Side-chain replacements in a minibinder against an HMA domain-containing protein

The target is an HMA domain-containing protein from Candidatus Roizmanbacteria.

Target sequence: MVKQLFHVSGIMCGACAYTIQKHFKHLKGVRGASVDFTKKEVVLEYDERKLNQAKIIQSLTPFGYTLQK

Starting binder sequence: SENSPVLKRDDFIEMLYALYRSAAGKKATMSKKDIRRLVEKVAGKKEYVSAREIRRAARRLARLVPGISRAMVRRTVKNAVTYGRTMAAKENQ

This is the structural model for those sequences.
């Protein structure tokens, strides 16, 4: 298990934060997700054997959000 | 199509409530039940809502809440539809 903070751009409101959190909670390999739309931060806890940073970042592409370490 | 079911109505209600709360802040007077009633007026009590119904409900809410901008509506609609389609794809695998 790895716990990692990502910086996210494109968040405008609570619906954005809720959607991102819901998305990650249903992503295979994620154990926990929290999103702070004010700080524009996402904290993920995930299984590094099932998921990696590149896959996490790519999963948000259809939504139009950009993640960075 | 715009009329095809795309997202669980309960998930959409949660997303719209989150939009409302972030825009209204401490001045919020609508409950989640009020948001549910708004969605039901647009889409009925169906398990799933369509992209058209998502757009109509989000626009109706924005007319009631001055803090909800057109950009926030567009982003919320895009994200709701994208999320719904992502979940549908997983269910077919």
């Amino acid at each position: 298990m790895v716990k990692q903070l990502f910086h996210v751009s494109g968040i405008m409101c609570g619906a954005c934060a809720y959607t991102i959190q819901k998305h990650f909670k249903h992503l295979k390999g994620v154990r926990g997700a929290s999103v702070d739309f004010t700080k524009k931060e996402v904290v993920l806890e995930y299984d590094e054997r099932k998921l990696n940073q590149a896959k996490i970042i790519q999963s948000l592409t259809p939504f139009g959000y950009t993640l960075q370490k | 199509s715009e009329n095809s079911p795309v997202l669980k109505r309960d998930d959409f209600i949660e997303m719209l409530y989150a939009l409302y709360r972030s825009a209204a802040g401490k001045k919020a007077t609508m409950s989640k039940k009020d948001i549910r009633r708004l969605v039901e007026k647009v889409a009925g009590k169906k398990e799933y809502v369509s992209a058209r119904e998502i757009r109509r409900a989000a626009r109706r809410l924005a007319r009631l809440v001055p803090g909800i901008s057109r950009a926030m509506v567009r982003r919320t609609v895009k994200n709701a539809v994208t999320y719904g389609r992502t979940m549908a794809a997983k269910e077919n695998q």

Every structure and binding effect described here is a computed prediction, and nothing has been measured.

The first candidate makes L19I/S22T in helix 1 of the starting binder, the initial parent. Both original residues touch target Cys13, and Ser22 also meets target Phe37 and hydrogen bonds to the Gly14 backbone. The candidate is far inferior by the score and is dropped. No reliable bound arrangement emerges. Both new side chains branch right beside the backbone, which may crowd this close approach and strain the helix.

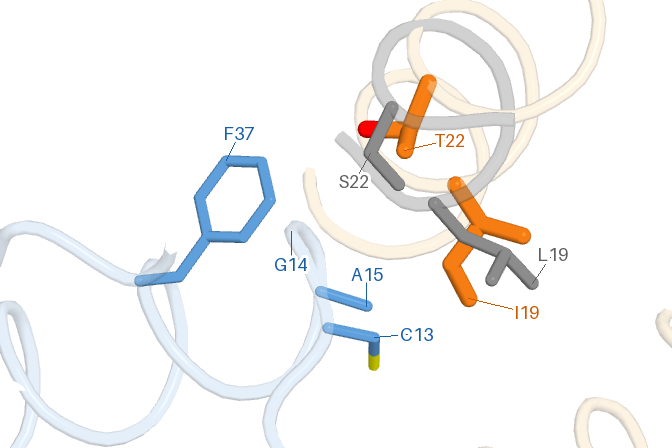
S22T and L19I near target Cys13, Gly14, Ala15 and Phe37, with old side chains in gray, new ones in orange and target residues in blue. Here and below, any dashes link polar atoms that lie close in one sampled model; the description keeps to bonds found in a majority of the models.

Next comes E14R/R75E. Binder Glu14 rests against target Tyr18, while Arg75, in helix 4, lies along target Met12, Cys16 and Tyr65 and hydrogen bonds to the Gly10 backbone. The score is about level, so the parent stays. Arg14 still meets Tyr18, and Glu75 keeps the same packing partners, adds target Ile11 and bonds to Tyr65 instead. Long side chains of either charge may serve here, unless the two effects cancel.

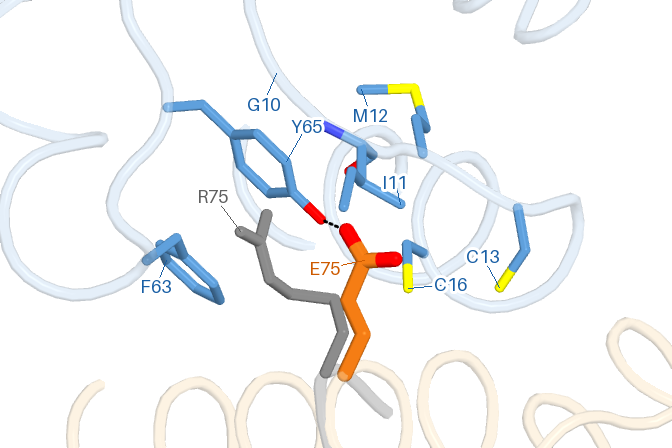
R75E beside target Gly10, Ile11, Met12, Cys16 and Tyr65.

R75A/N79D shortens that same arginine and changes binder Asn79, which touches target Thr19, Phe63 and Tyr65 and hydrogen bonds to Tyr65 and the Phe63 backbone. This candidate is superior by the score and becomes the parent. Ala75 only grazes Met12 and Cys16. Asp79 keeps its packing and the Tyr65 bond, while binder Lys78 takes over the Phe63 backbone and Asp11 settles against target Lys22. Aspartate may be a better acceptor for the tyrosine hydroxyl, but neither replacement is tested alone.

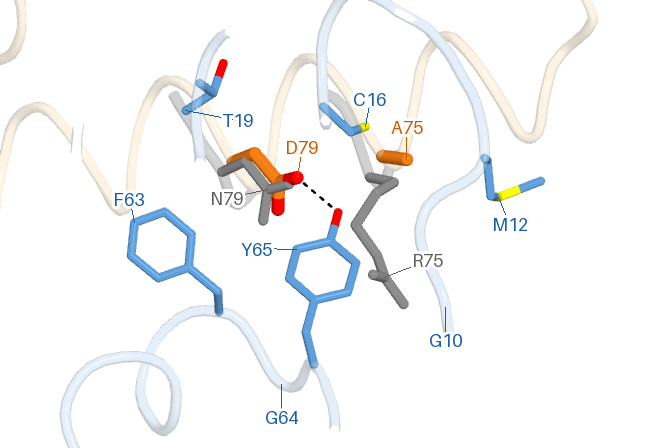
N79D and R75A with target Met12, Cys16, Thr19, Phe63 and Tyr65.

K78M replaces the binder lysine that now bonds to the target Phe63 backbone. The result is inferior by the score, and lysine stays. Met78 finds no lasting partner on the target. It has similar reach but cannot donate a side-chain hydrogen bond, which probably explains the loss.

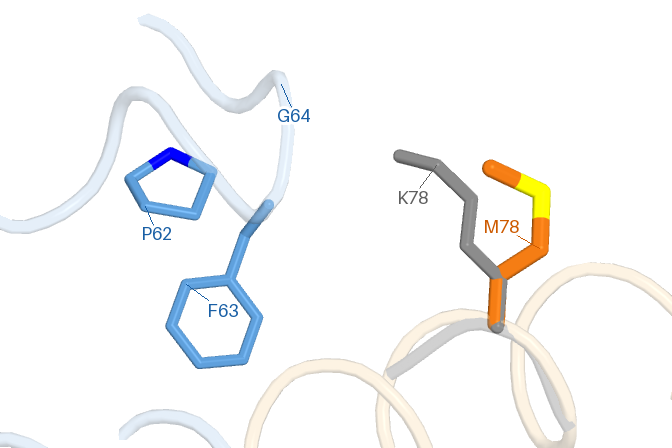
K78M next to target Pro62, Phe63 and Gly64.

In A75D/M87L, the binder gives up the alanine that brushes target Met12 and Cys16 and the methionine that leans on target His26. By the score it is far inferior, and it is discarded without a dependable model of the complex. Aspartate may hold its charge too near a nonpolar patch, without the reach of the earlier glutamate, or leucine may fit His26 poorly.

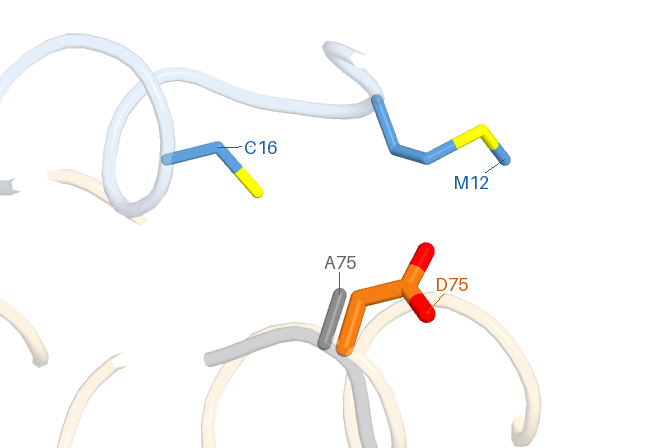
A75D beside target Met12 and Cys16.

M15L alters a helix 1 methionine that spans target Tyr18 and Thr19. This single replacement proves far inferior by the score and is not kept. Leu15 retains Tyr18 but trades Thr19 for target Ala15, and binder Asp11 loses its packing against Lys22. The slender, flexible methionine seems to fit this helical surface in a way that a branched side chain cannot.

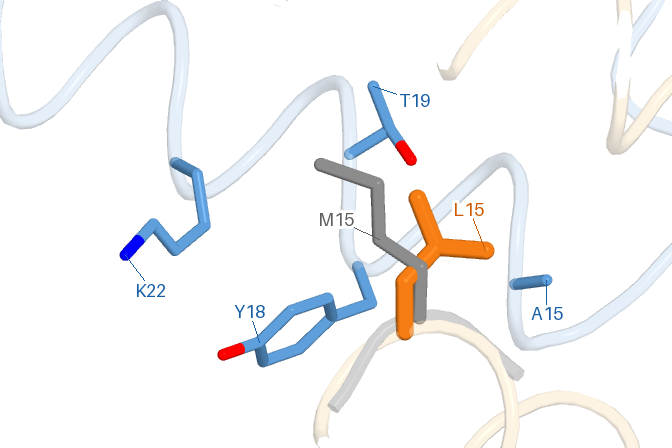
M15L with target Ala15, Tyr18, Thr19 and Lys22.

A75W/T82W puts tryptophans in place of binder Ala75, near target Met12 and Cys16, and Thr82, which sits against target Pro62 and Phe63. The pair is far inferior to the parent by the score and is set aside. The binder's placement becomes uncertain, plausibly because at least one rigid double ring holds helix 4 off the surface.

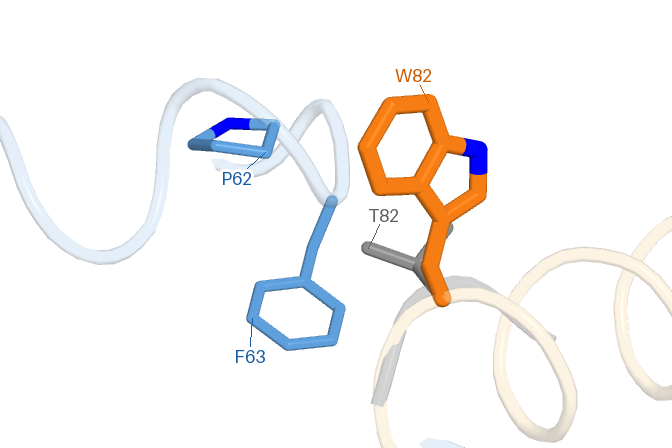
T82W next to target Pro62 and Phe63.

The next candidate is M72F/Y83W. Binder Met72 touches target Cys13, while Tyr83 nestles among target Thr19, Lys22, His23 and Phe63 and hydrogen bonds to His26. It too is far inferior by the score and goes no further. No trustworthy contacts can be read, but tryptophan removes the hydroxyl and enlarges a well-surrounded ring, and phenylalanine is less adaptable than methionine.

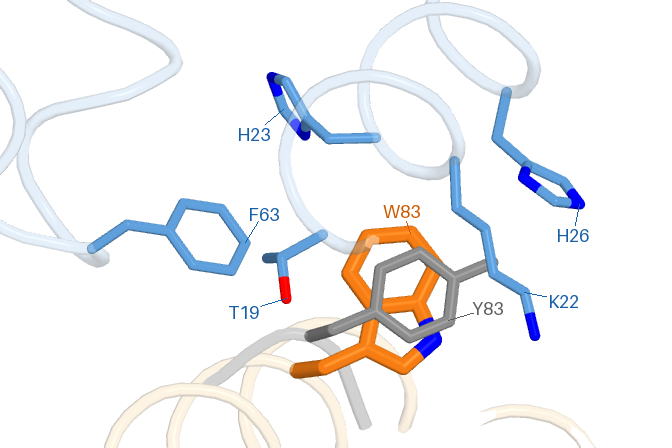
Y83W among target Thr19, Lys22, His23, His26 and Phe63.

D11N/T76I changes binder Asp11, the salt-bridge partner of target Lys22, and Thr76, which contacts target Ala15. The score marks it far inferior, so both originals remain. The prediction settles on no convincing complex. A neutral asparagine cannot form the salt bridge, and isoleucine may be too large against Ala15, so either could be responsible.

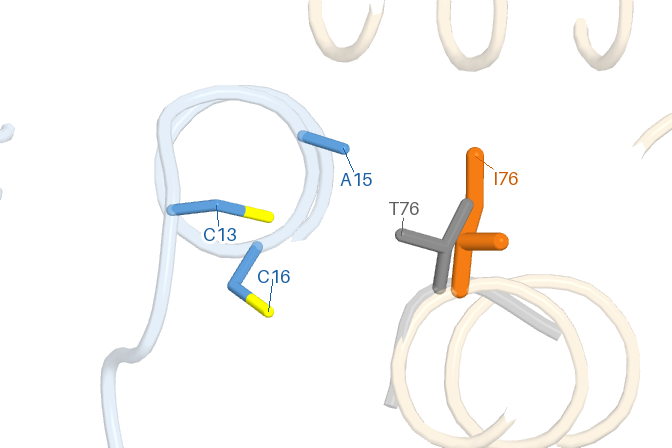
T76I near target Cys13, Ala15 and Cys16.

A80G removes the methyl group from a helix 4 alanine that makes no persistent contact with the target. It is inferior by the score, and alanine is retained. Gly80 is equally out of contact, while binder Met15 gains target Ala15 and Asp11 loses its packing against Lys22. Glycine may loosen the helix that positions the contacting residues.

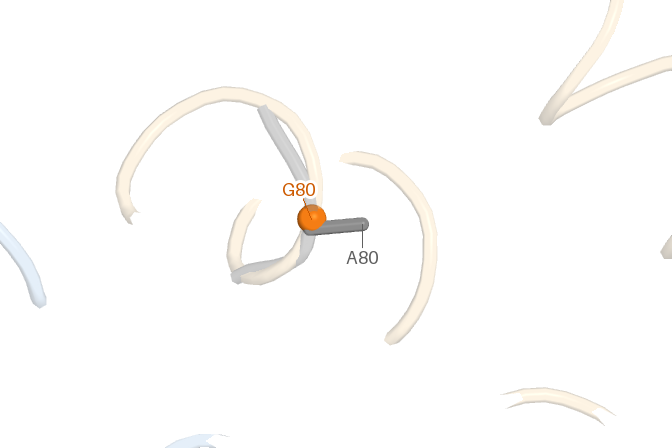
A80G, with no target residue close enough to be drawn.

L19E/K78L replaces binder Leu19, which covers target Cys13 and Ala15, and Lys78, the donor to the target Phe63 backbone. This one comes out far inferior by the score and is rejected. Glu19 bonds to the backbone of target Gly14 and Ala15, but binder Ser22 loses its Gly14 bond and Leu78 makes no lasting contact. Other contacts shift, with binder Met15 leaving target Thr19 and Asp79 bonding to it. The new polar contacts apparently do not repay the lost nonpolar cover and displaced bonds.

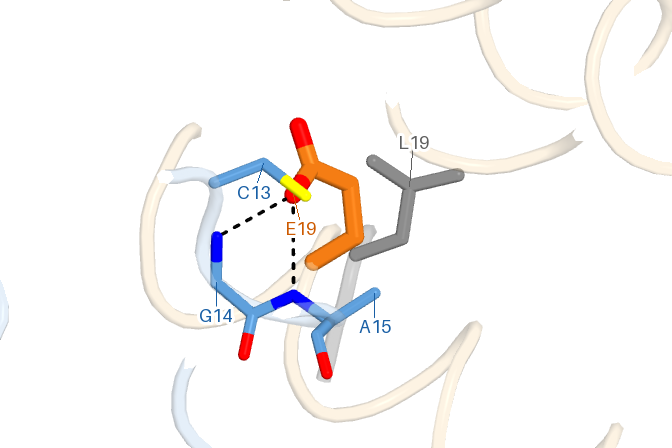
L19E beside target Cys13, Gly14 and Ala15.

D79E/Y83E changes two binder residues that share target Thr19 and Phe63, with Asp79 bonded to target Tyr65 and Tyr83 to His26. The candidate is far inferior by the score, leaving the parent unchanged. It has no well-defined binding mode. Losing the ring while placing two long acidic side chains beside Phe63 is a likely cause.

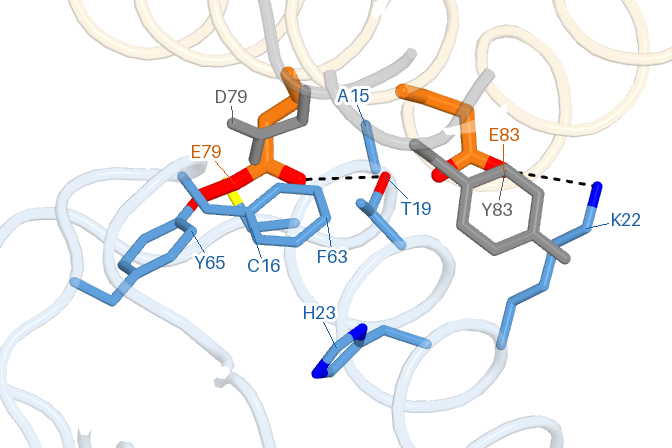
D79E and Y83E with target Thr19, Lys22, His23, Phe63 and Tyr65.

With A71T/K78R, the affected binder contacts are Ala71 against target Met12 and Lys78 to the Phe63 backbone. The score is essentially unchanged, and neither replacement is adopted. Thr71 only skims Met12, while Arg78 hydrogen bonds to target Tyr65. Together with the methionine and leucine results, this suggests that position 78 benefits from a long, positively charged donor.

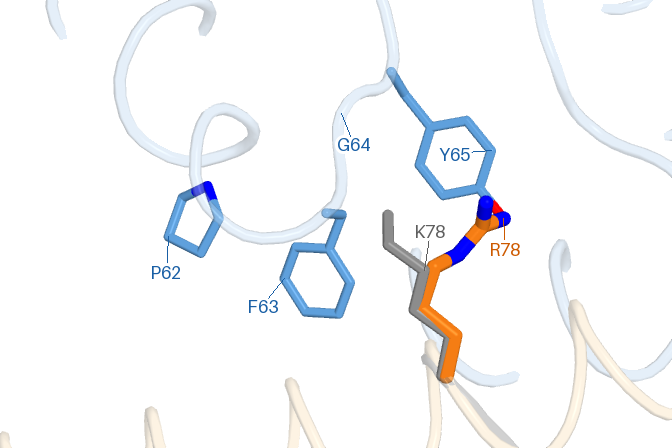
K78R near target Pro62, Phe63, Gly64 and Tyr65.

A18N/T82F enlarges binder Ala18, which faces target Tyr18, and Thr82, next to target Pro62 and Phe63. By the score the result is far inferior, and it is abandoned. The bound position cannot be assigned with confidence. Both sites may be short of room, and this is the second poor outcome involving a ring at 82, although each has a companion replacement.

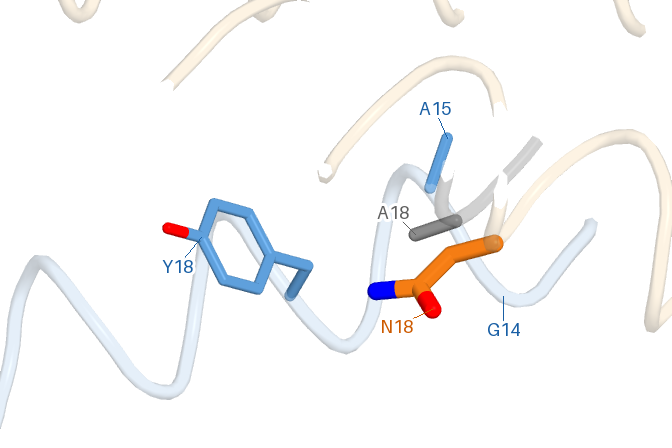
A18N beside target Gly14, Ala15 and Tyr18.

A75R/K90L returns arginine to binder position 75, where alanine makes slight contact with target Met12 and Cys16, and replaces Lys90, which brushes target His26 and Leu27. It is superior by the score and takes over as the parent. Arg75 stretches along Met12, Cys16 and Tyr65 and bonds to Tyr65 and the Phe63 backbone, whereas Leu90 stays off the target. The arginine is the visible gain, though leucine could help by stabilizing the helix. The earlier improvement may therefore have owed more to Asp79 than to Ala75.

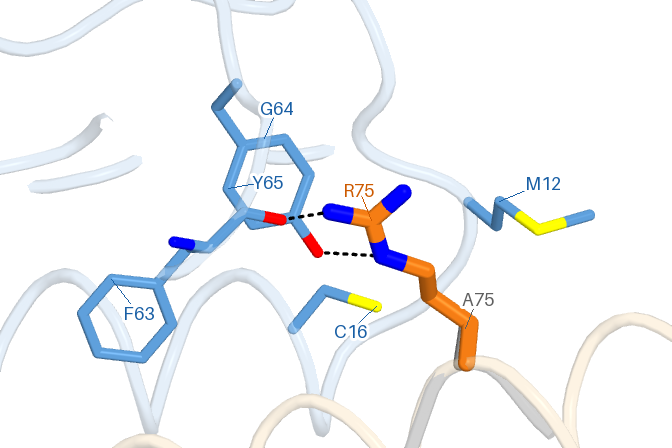
A75R with target Met12, Cys16, Phe63, Gly64 and Tyr65.

T86I changes a helix 4 threonine that has no regular contact with the target. This candidate is superior by the score, so Ile86 joins the parent. The new side chain lies against target Pro62 and Phe63. With only one replacement the credit is clear, and the likely reason is added hydrophobic cover over those two rings.

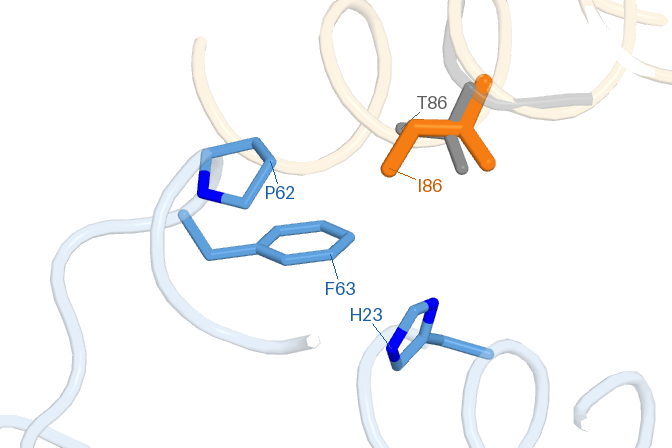
T86I near target His23, Pro62 and Phe63.

D79N/I86R replaces binder Asp79, which is bonded to target Tyr65 and touches Thr19 and Phe63, and the isoleucine over Pro62 and Phe63. It is far inferior by the score and is not carried forward. Asn79 regains the Phe63 backbone bond, binder Arg75 bonds to the target Gly10 backbone again, and Arg86 touches only Phe63. In helix 1, Met15 leaves target Thr19 and Ala18 moves from Tyr18 to Gly14. A charge on the hydrophobic patch and the loss of aspartate may both contribute.

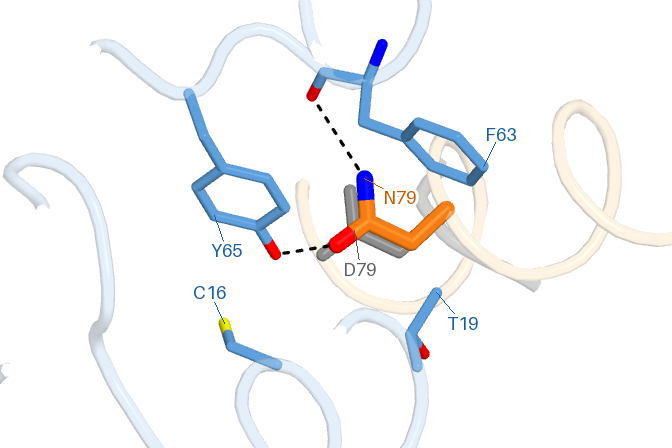
D79N among target Cys16, Thr19, Phe63 and Tyr65.

D11E/M15F lengthens the binder's salt-bridge partner for target Lys22 and replaces the methionine on target Tyr18 and Thr19. The score finds it far inferior, and the parent stands. Glu11 keeps the salt bridge, and Phe15 reaches Tyr18, Thr19 and Lys22. However, binder Leu19 leaves target Cys13, Ser22 loses its Gly14 bond and Thr76 leaves target Ala15. Extra bulk at one spot seems to unseat contacts elsewhere.

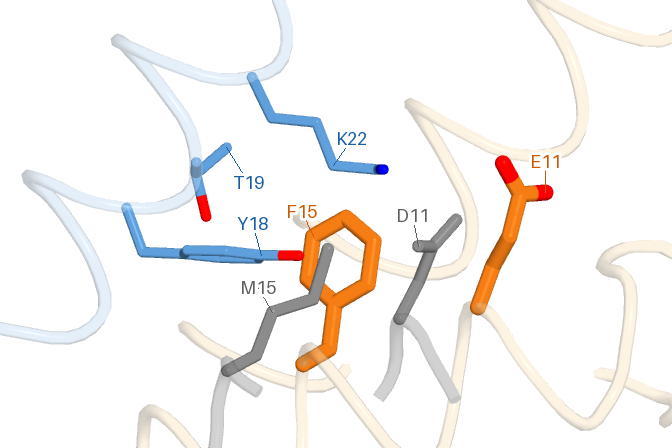
M15F and D11E with target Tyr18, Thr19 and Lys22.

A18F/S22E enlarges binder Ala18, against target Tyr18, and Ser22, which bonds to the target Gly14 backbone and touches Phe37. It is far inferior by the score and is also dropped. Phe18 adds target Ala15, and Glu22 keeps the Gly14 bond while trading Phe37 for Cys13. Meanwhile binder Leu19 and Met72 both lose Cys13, and Thr76 loses Ala15, suggesting that the larger side chains prop the surfaces apart.

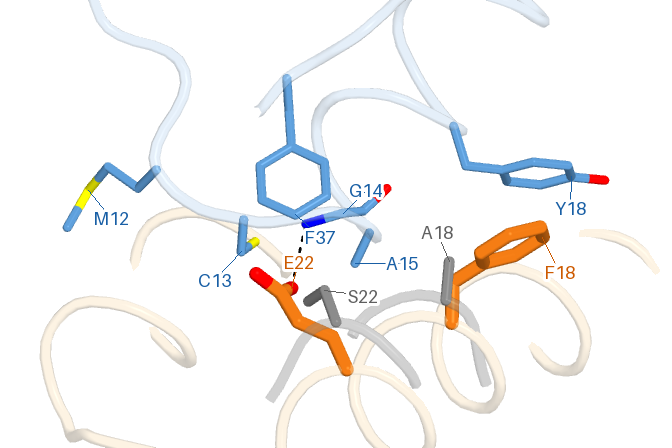
S22E and A18F near target Cys13, Gly14, Ala15, Tyr18 and Phe37.

The best design overall is the parent produced by T86I. It differs from the start by N79D/T86I/K90L, is far superior to it by the score, and has a confidently predicted interface.

Final binder sequence: SENSPVLKRDDFIEMLYALYRSAAGKKATMSKKDIRRLVEKVAGKKEYVSAREIRRAARRLARLVPGISRAMVRRTVKDAVTYGRIMAALENQ

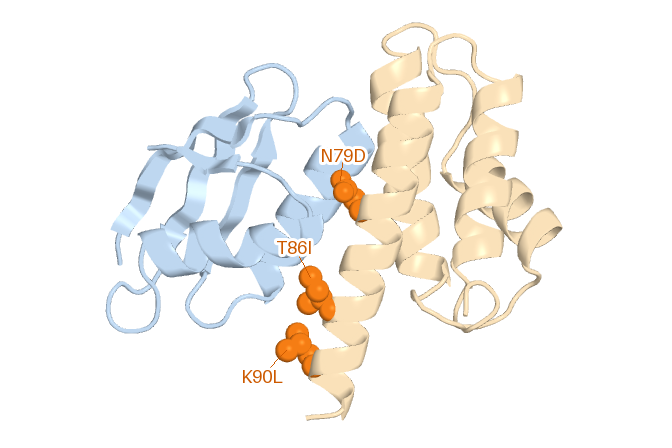
The whole final complex, with the target in pale blue, the binder in pale orange and side chains that differ from the start as orange spheres.

The predictions favor a binder whose helix 4 covers target Pro62, Phe63 and Tyr65. That means aspartate at 79 to bond with Tyr65, a compact threonine at 82, tyrosine at 83 to fill the space by Phe63 and reach His26, and hydrophobic isoleucine at 86. Arginine at 75 covers target Met12 and Cys16, although alanine and glutamate are tolerated in some combinations. Binder Ala71, Met72, Thr76 and Met87 complete this face. Lysine or arginine is preferred at 78, even though Lys78 makes no lasting contact in the final model.

On helix 1, the predictions favor aspartate at 11 opposite target Lys22, flexible methionine at 15 across Tyr18 and Thr19, leucine at 19 over Cys13 and Ala15, and small residues at 18 and 22, with serine bonding to the Gly14 backbone.

They disfavor leucine at 15, methionine at 78 and glycine at 80, each tested alone. Paired replacements also caution against new aromatic rings at tight contacts and against charges at 19, 83 or 86. The clearest predicted gain comes from adding a modest hydrophobic side chain beside Pro62 and Phe63, at a position that previously made no lasting contact.